# Reshaping an antibody Fv against a betaproteobacterial thioredoxin

Target thioredoxin: MDSPPLHLICLCAAWCGTCRDYAAVMDALRAEFPALRFSWVDVEDQADLVDPVDINDFPTLLITRDGQPVFFGILRPQADALRRLIQSQLADMPAPLTDADAVGLAQRLRDLL

Starting Fv: VH: QVQLLESGAELARPGASVKLSCKASGYTFTDYEMQWVRQRPGQGLEWIGAIDPKRGKTRYSQKFKGKATLTADTSSSTASMQLSSLASEDSAVYYCARVDGYPRYWGQGTSVTVSS VL: DIQMTQSPSSLSASLGGKVTITCKANQDIYYKLAWYQHKPGKGPRLLIYYADNRASGISSRFSGSGSGRDYSFSISNLEPEDAATYYCLQDSIKSVTFGGGTKLEIK

Predicted starting complex, target first:
């Protein structure tokens, strides 16, 4: 069947205080954008996939289009902020990131997710 | 309603150890991180460390590594902090706090006095 | 470790006035800054989280702003109950750090 237009992946740890807020934001946006895929990756459960990347804090958001990273970074847990980012990605369809960490992480997570 | 009941005041001699407890109620204990904070007389708030009670994983301020040991007992919904090798500088009020985004629900504090 | 420099360490202000307190981090903390009120004999009270979000039940007289390394907190239309010590807090996977505190007196 068809690939989703975008896949939003939140990288977080269960003990991280802001991760619950991110989960709530993603749930709200999942209802608003039913064609998109939303996934949660616990970085301690998936350490072998995430540890090669130097992530300085959590939560961290990875967005892929056709398996290619188009956003990798920290975005505050606000629905309006995430909505604007989603809409920009769908409208502008920017070129994939070339950052080796983002590309490698996206490839490793593709098989898991 | 969320409540954090801290153990009673402690009087200790230099070099001793004490164990402070924080009994939680009104929520699912394993769903939320617990943090510990102190305030020495006339000083500001200092973060000590945090524990994920579900996995038992801890993280500490560099200053308190080796001084504080955090544990959690899920069967009694109680977080504990052991302070070792007490010195007069450890005399303070110690708080536990449950994290909801940030530390939001606080115990009333446990006084620890270290004197010879 | 992340260091937080909070200014000023104390201030005095009149009823109905406005005060502004700042915190500066030694590295980017993005949006992950909170502000607390602390009165003797009570646990700290969360006022602002994520730099500019008021906690539930907190008056609109309290506000926060900032990004990156530089953050500000303001109280407008000061009331006698605002006399307290105020702290910023940053929370990251590496550490949690309070600012040094600001003691506010209402005259």
């Amino acid at each position: 069947m068809d690939s989703p237009p975008l896949h939003l992946i939140c990288l977080c740890a269960a003990w991280c205080g802001t991760c619950r807020d991110y989960a709530a934001v993603m749930d709200a946006l999942r209802a608003e954008f039913p064609a998109l895929r939303f996934s949660w990756v616990d970085v301690e459960d998936q350490a072998d996939l995430v540890d090669p990347v130097d992530i300085n804090d959590f939560p961290t958001l990875l967005i892929t289009r056709d398996g290619q990273p188009v956003f990798f970074g920290i975005l505050r847990p606000q629905a309006d902020a995430l909505r604007r980012l989603i809409q920009s990605q769908l409208a502008d369809m920017p070129a994939p990131l070339t950052d080796a960490d983002a590309v490698g992480l996206a490839q490793r997570l593709r098989d898991l997710l | 309603q969320v409540q954090l009941l801290e153990s009673g005041a402690e009087l200790a001699r230099p070099g001793a150890s004490v164990k402070l407890s924080c009994k939680a109620s009104g929520y699912t204990f394993t769903d939320y991180e617990m943090q510990w904070v102190r305030q020495r007389p006339g000083q500001g708030l200092e973060w000590i460390g945090a524990i994920d009670p579900k996995r038992g994983k801890t993280r500490y301020s560099q200053k308190f590594k080796g001084k504080a040991t955090l544990t959690a007992d899920t069967s009694s919904s109680t977080a504990s902090m052991q302070l070792s090798s007490l010195a007069s500088e450890d005399s303070a009020v110690y708080y536990c706090a449950r994290v909801d985004g940030y530390p939001r629900y606080w115990g009333q504090g446990t006084s620890v006095t270290v004197s010879s | 470790d992340i260091q937080m420099t909070q200014s000023p360490s104390s201030l005095s202000a009149s009823l109905g006035g406005k005060v502004t307190i700042t915190c500066k981090a030694n590295q980017d903390i993005y949006y992950k800054l909170a502000w607390y009120q602390h009165k003797p004999g009570k646990g700290p009270r969360l006022l602002i989280y994520y730099a500019d979000n008021r906690a539930s039940g907190i008056s609109s007289r309290f506000s926060g702003s900032g990004s990156g390394r530089d953050y500000s907190f303001s109280i407008s239309n000061l009331e006698p109950e605002d006399a307290a010590t105020y702290y910023c807090l940053q929370d990251s996977i590496k550490s949690v750090t309070f600012g040094g505190g600001t003691k506010l007196e209402i005259k």

Binder residues carry H: for the heavy chain or L: for the light chain and are numbered sequentially along each; residues without a prefix belong to the target. All structures and binding outcomes here are predictions, with no experimental measurements behind them.

## The site

The heavy chain met the target's acidic D42, E44 and D45 through H:R55 and H:K57, while H:D52 lay against W15, and H:D31 and H:Y32 engaged helical R20.

On the light chain, L:I93 and L:K32 addressed the N56–F58 loop. L:Y50 spanned helical T18 and D21 and the loop residue P77, with L:Y30, L:Y31 and L:D52 arranged around I74, R76 and P77. Each variant was built on the running best, initially this Fv.

## L:Y30N

L:Y30N left the predicted hold on the target looser than that of the running best. The tyrosine had rested against I74, and the variant could not be placed reliably. A small polar amide is plausibly a poorer partner for isoleucine than an aromatic ring. The tyrosine stayed.

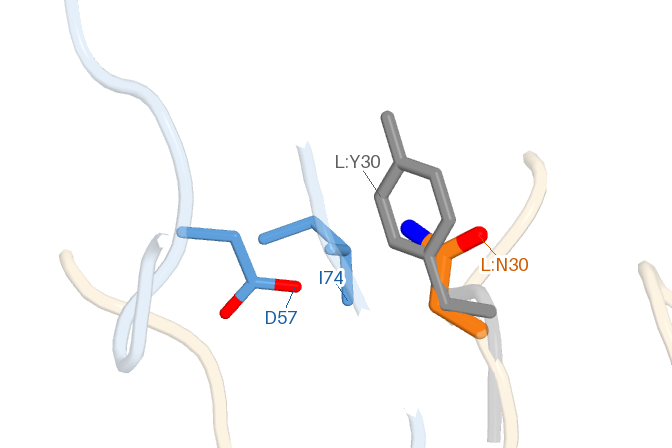
L:Y30N near D57 and I74, with the old side chain gray, the new one orange and target residues blue. The close-ups each come from a single predicted structure, whose polar contacts are dashed; the description keeps to bonds found in a majority of the models.

## H:R59N/L:Y50R

H:R59N/L:Y50R yielded a binder expected to grip far less firmly, and it was dropped. H:R59 had only grazed W15, whereas L:Y50 had covered T18, D21 and P77 and hydrogen-bonded to D21. No dependable complex emerged. The tyrosine had more to lose, but the pair did not isolate its role.

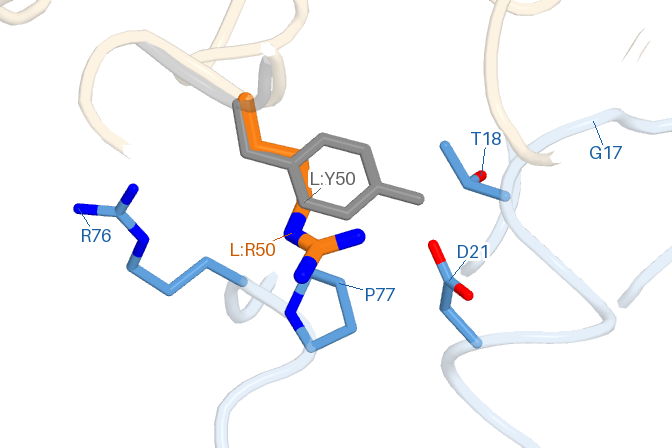
L:Y50R with T18, D21 and P77, the variant overlaid on the earlier design's pose.

## L:Y50L

L:Y50L made the Fv bind far worse in the prediction, leaving its placement uncertain. Leucine is hydrophobic but has neither a flat ring nor a hydroxyl to offer D21, and in this background the interface apparently depended on what tyrosine supplied. The starting Fv remained the running best.

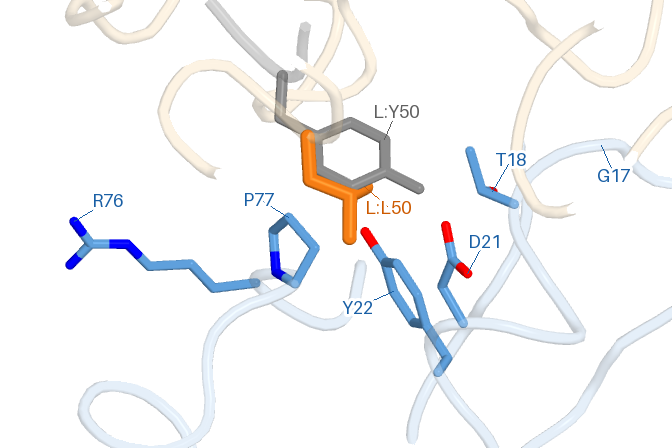
L:Y50L among T18, D21, R76 and P77.

## H:V99E

Computed binding after H:V99E was better than that of the running best. Valine had just reached G17; glutamate lightly touched W15, G17 and R20, and neighboring H:D100 gained a salt bridge with R20. Added negative charge near that arginine, or a shift in the binder's loop, may explain the gain. The replacement was carried forward.

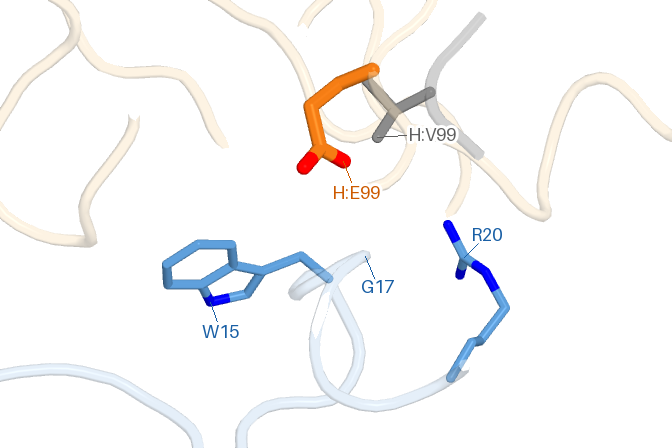
H:V99E beside W15, G17 and R20.

## L:Y31N/L:D91H

The L:Y31N/L:D91H variant was predicted to bind more tightly and became the running best. L:Y31 had lain against T18, R76 and P77, whereas asparagine kept only R76. L:K32 gained contact with P77, and L:Y50 added a hydrogen bond to T18 and switched its backbone hydrogen bond from R76 to Q78. L:D52 lost its salt bridge with R76.

L:D91 had skimmed D57, while histidine skimmed T18. A smaller residue at L:31 may have let its neighbors settle closer, and removing an acid near D57 may have eased repulsion, but neither replacement can take the credit alone.

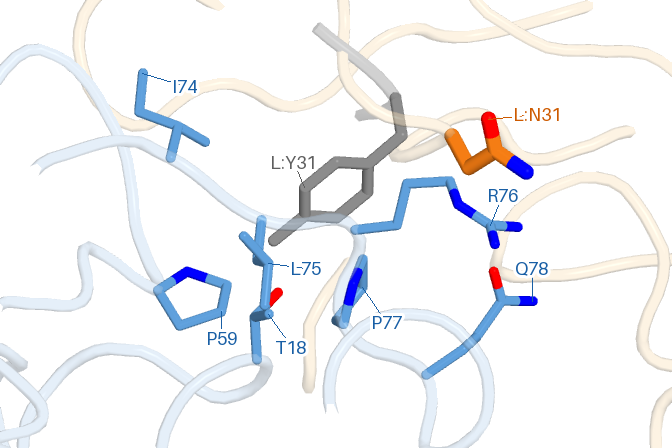
L:Y31N with T18, R76, P77 and Q78.

## H:R59A/L:Y30F

Once H:R59A/L:Y30F was introduced, the modelled interaction weakened. Alanine gave up a marginal contact with W15, phenylalanine preserved the packing against I74 and R76, and L:S92 gained contact with D57. These small changes did not explain the decline. Neither replacement was kept.

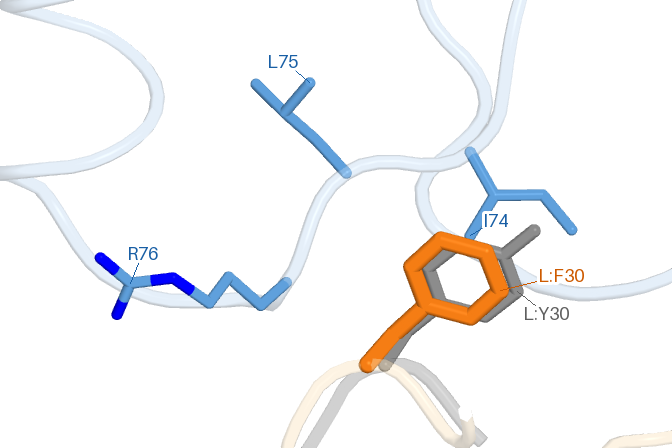
L:Y30F beside I74, L75 and R76.

## H:P103R

H:P103R loosened the predicted hold and was discarded. Neither side chain contacted the target consistently. Elsewhere, H:Y102 came against D21 and L:N31 hydrogen-bonded to Q78, but L:Y50 lost its bond to T18. Because proline restricts the backbone, removing it may have altered the shape of CDR-H3.

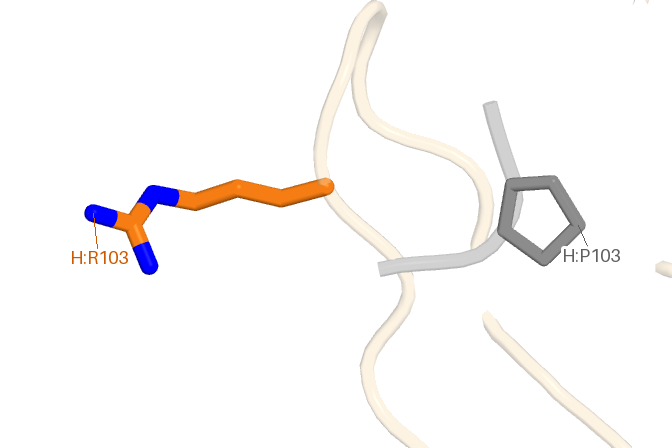
H:P103R, with the earlier binder overlaid on the new pose and no target residue near enough to draw.

## H:G101F

H:G101F produced a binder computed to grip far less firmly, with no trustworthy bound arrangement. Glycine had sat just within reach of G17 and T18. A phenyl ring probably could not fit so near this helix, or the loop needed glycine's backbone freedom. Glycine was retained.

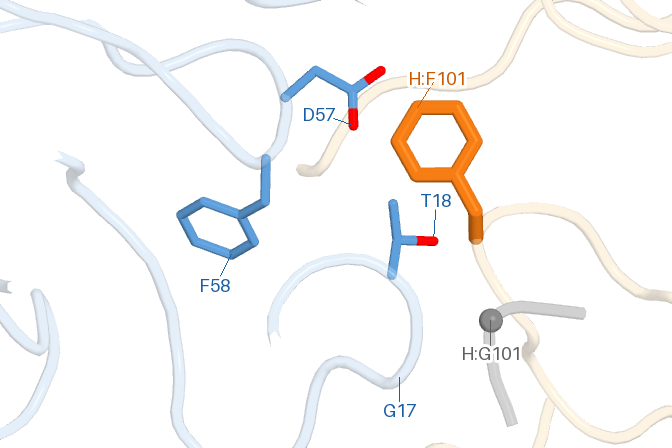
H:G101F with G17, T18, D57 and F58.

## L:K32L

L:K32L made predicted binding far worse and was rejected. Lysine had formed a salt bridge with D57, donated a hydrogen bond to the F58 backbone and lain against T18 and P77. The variant's contacts could not be established, but leucine can make neither polar interaction, a likely reason for the loss.

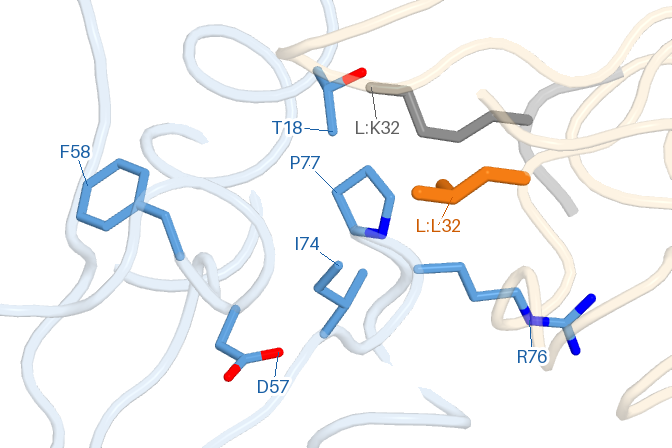
L:K32L among T18, D57, F58 and P77.

## L:N53I/L:I93V

Modelled binding after L:N53I/L:I93V was far worse than that of the running best, which stayed unchanged. L:N53 had only brushed Q78, while L:I93 had nestled against W15, N56, D57 and F58. Valine might fill that space less well, but with paired replacements and no reliable complex, the cause was unresolved.

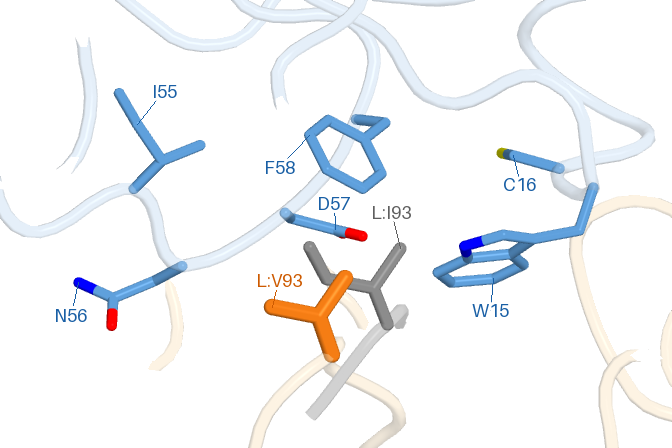
L:I93V with W15, N56, D57 and F58.

## L:Y50D/L:I93Q

The L:Y50D/L:I93Q variant was expected to bind far less tightly and was set aside. It found no convincing position on the target. Aspartate put a negative charge where tyrosine had bonded to acidic D21, and glutamine put a polar group where isoleucine had met W15 and F58. Either or both could have been responsible.

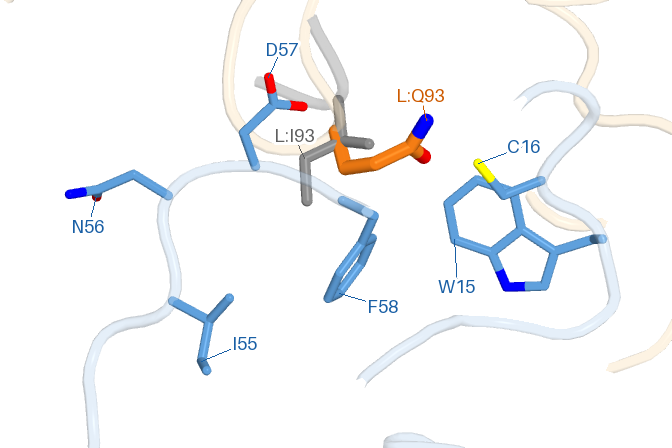
L:I93Q near W15 and the I55–F58 stretch.

## L:N53I

With L:N53I alone, the computed interaction weakened greatly and the binding geometry became uncertain. The asparagine's faint contact with Q78 did not explain so large an effect. This replacement could, however, have sufficed for the loss with L:N53I/L:I93V, leaving valine's effect unknown. Asparagine stayed.

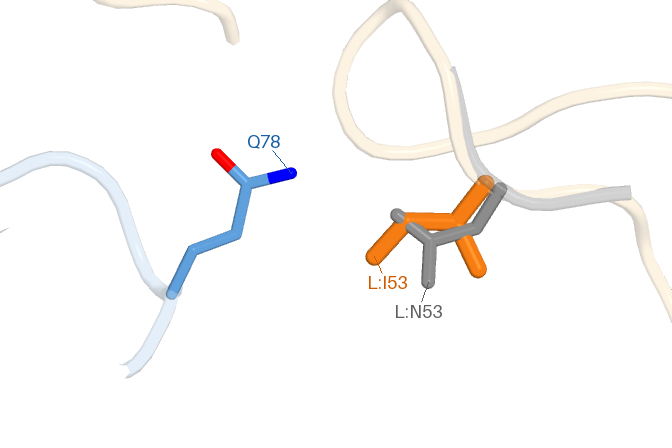
L:N53I beside Q78, the variant overlaid on the earlier design's pose.

## L:K32N

L:K32N left the predicted hold far looser, without a well-defined complex. Asparagine can donate hydrogen bonds, but it is neutral and much shorter than lysine. Together with the leucine result, this suggested that engaging D57 and the F58 backbone took charge, reach or both. Lysine was kept.

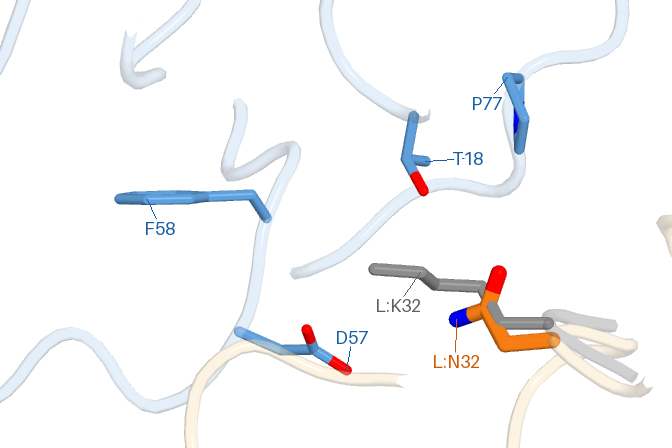
L:K32N with T18, D57, F58 and P77.

## H:Y102G

H:Y102G yielded a binder predicted to grip more firmly, and it became the running best. Neither residue made lasting contact with the target, and L:D52 lost a hydrogen bond to Q78, so the contacts did not account for the gain. Less bulk or more flexibility in CDR-H3 is one possibility.

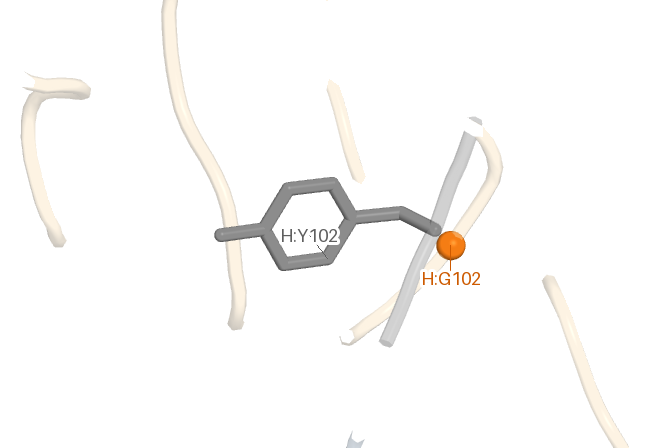
H:Y102G, with no target residue close enough to show.

## H:Y32N/H:D100L

H:Y32N/H:D100L made little difference to modelled binding and was not adopted. Asparagine kept the tyrosine's contact with R20 and added a hydrogen bond to it. Leucine, only grazing G17 and D21, removed both the salt bridge with R20 and a like-charge approach to D21. H:E33 gained a backbone-to-backbone hydrogen bond with W15, and L:D52 regained its bond to Q78. Gains and losses may have cancelled.

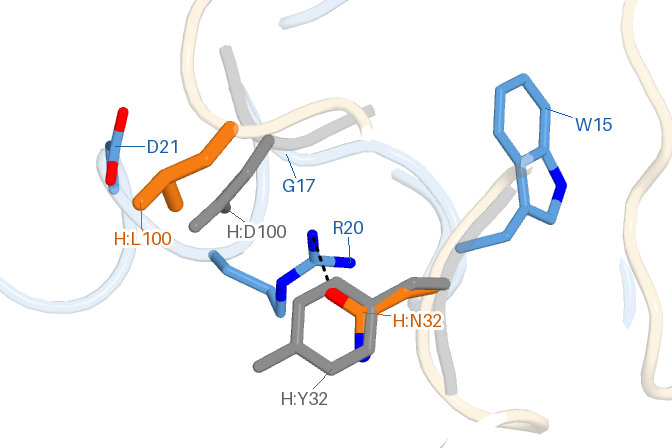
H:Y32N/H:D100L with W15, G17, R20 and D21.

## L:Y50L/L:I93Y

Predicted binding after L:Y50L/L:I93Y was about on par with the running best, which was retained. Leucine kept only the P77 contact, losing the hydrogen bonds to T18, D21 and Q78. The new L:Y93 lay against W15, V43, D57 and F58, hydrogen-bonded to E44 and added a backbone bond with N56.

Nearby, H:E99, L:S92 and L:K94 gained contacts with W15, D57 and N56, respectively, while H:R55 lost its packing with E44 and L:N31 with R76. Since L:Y50L alone had been very costly, L:Y93 may have compensated, although the background had also changed in between.

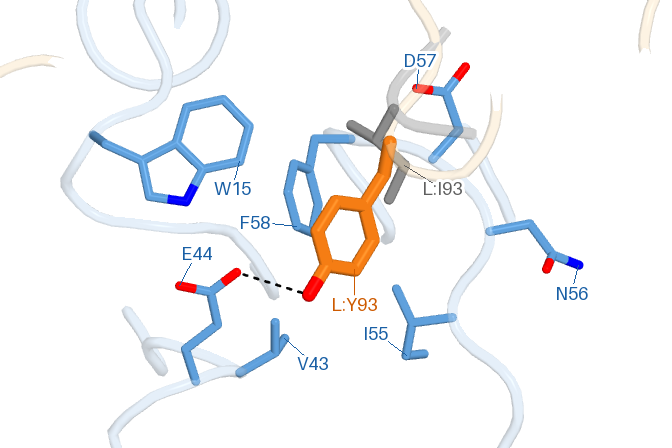
L:I93Y among W15, V43, E44, N56, D57 and F58.

## L:I93L

The L:I93L variant was computed to bind less tightly and was not kept. Leucine touched the same residues, W15, N56, D57 and F58, and preserved the backbone hydrogen bond to D57, so the contacts offered no explanation. Isoleucine's branching nearer the backbone may fit this surface better than leucine's.

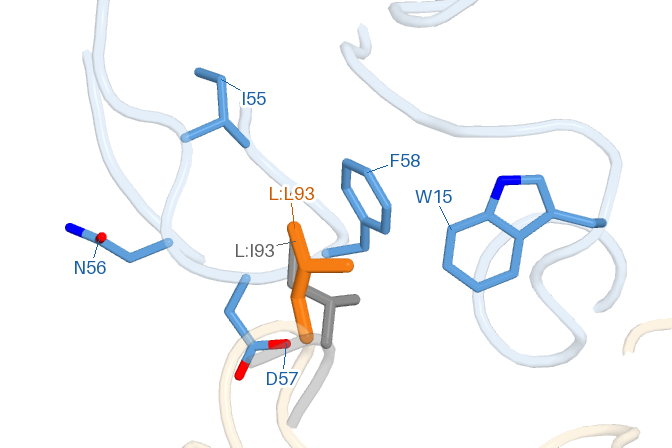
L:I93L beside W15, N56, D57 and F58.

## The final design

The overall best combined H:V99E, L:Y31N/L:D91H and H:Y102G. It was predicted to bind far better than the starting Fv, with a confidently modelled interface.

Final Fv: VH: QVQLLESGAELARPGASVKLSCKASGYTFTDYEMQWVRQRPGQGLEWIGAIDPKRGKTRYSQKFKGKATLTADTSSSTASMQLSSLASEDSAVYYCAREDGGPRYWGQGTSVTVSS VL: DIQMTQSPSSLSASLGGKVTITCKANQDIYNKLAWYQHKPGKGPRLLIYYADNRASGISSRFSGSGSGRDYSFSISNLEPEDAATYYCLQHSIKSVTFGGGTKLEIK

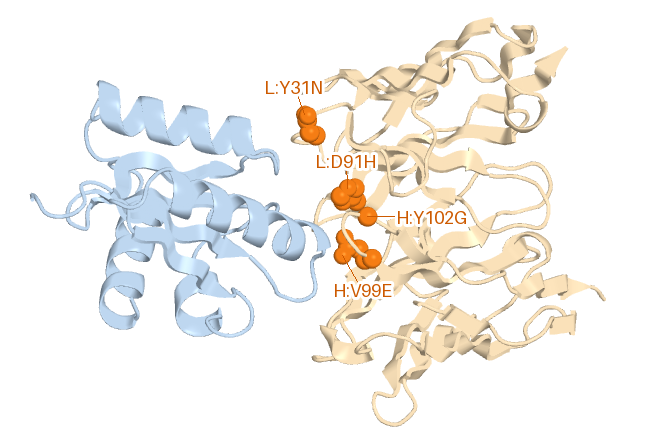
The whole final complex, with the target pale blue, the binder pale orange and side chains that differ from the start as orange spheres.

## What this target wants from a binder

The predictions favored a light-chain core of a long, positive side chain at L:32 for D57 and the F58 backbone, tyrosine at L:50 for T18, D21 and P77, and isoleucine at L:93 against W15 and F58. Leucine at L:50 was tolerated only in a later background with tyrosine at L:93. Around that core, they favored tyrosine at L:30 against I74, and L:N31 together with L:H91.

On the heavy chain, they favored glutamate at H:99, which hydrogen-bonded to the G17 backbone in the final model, glycines at H:101 and H:102, and proline at H:103. Basic H:R55 and H:K57 paired with D45 and E44, though neither was varied, and R20 accepted more than one set of partners.

The predictions argued against leucine or asparagine at L:32, bulk at H:101, leucine at L:93 and isoleucine at L:53. Neither a conservative replacement nor a position with little contact could be assumed harmless.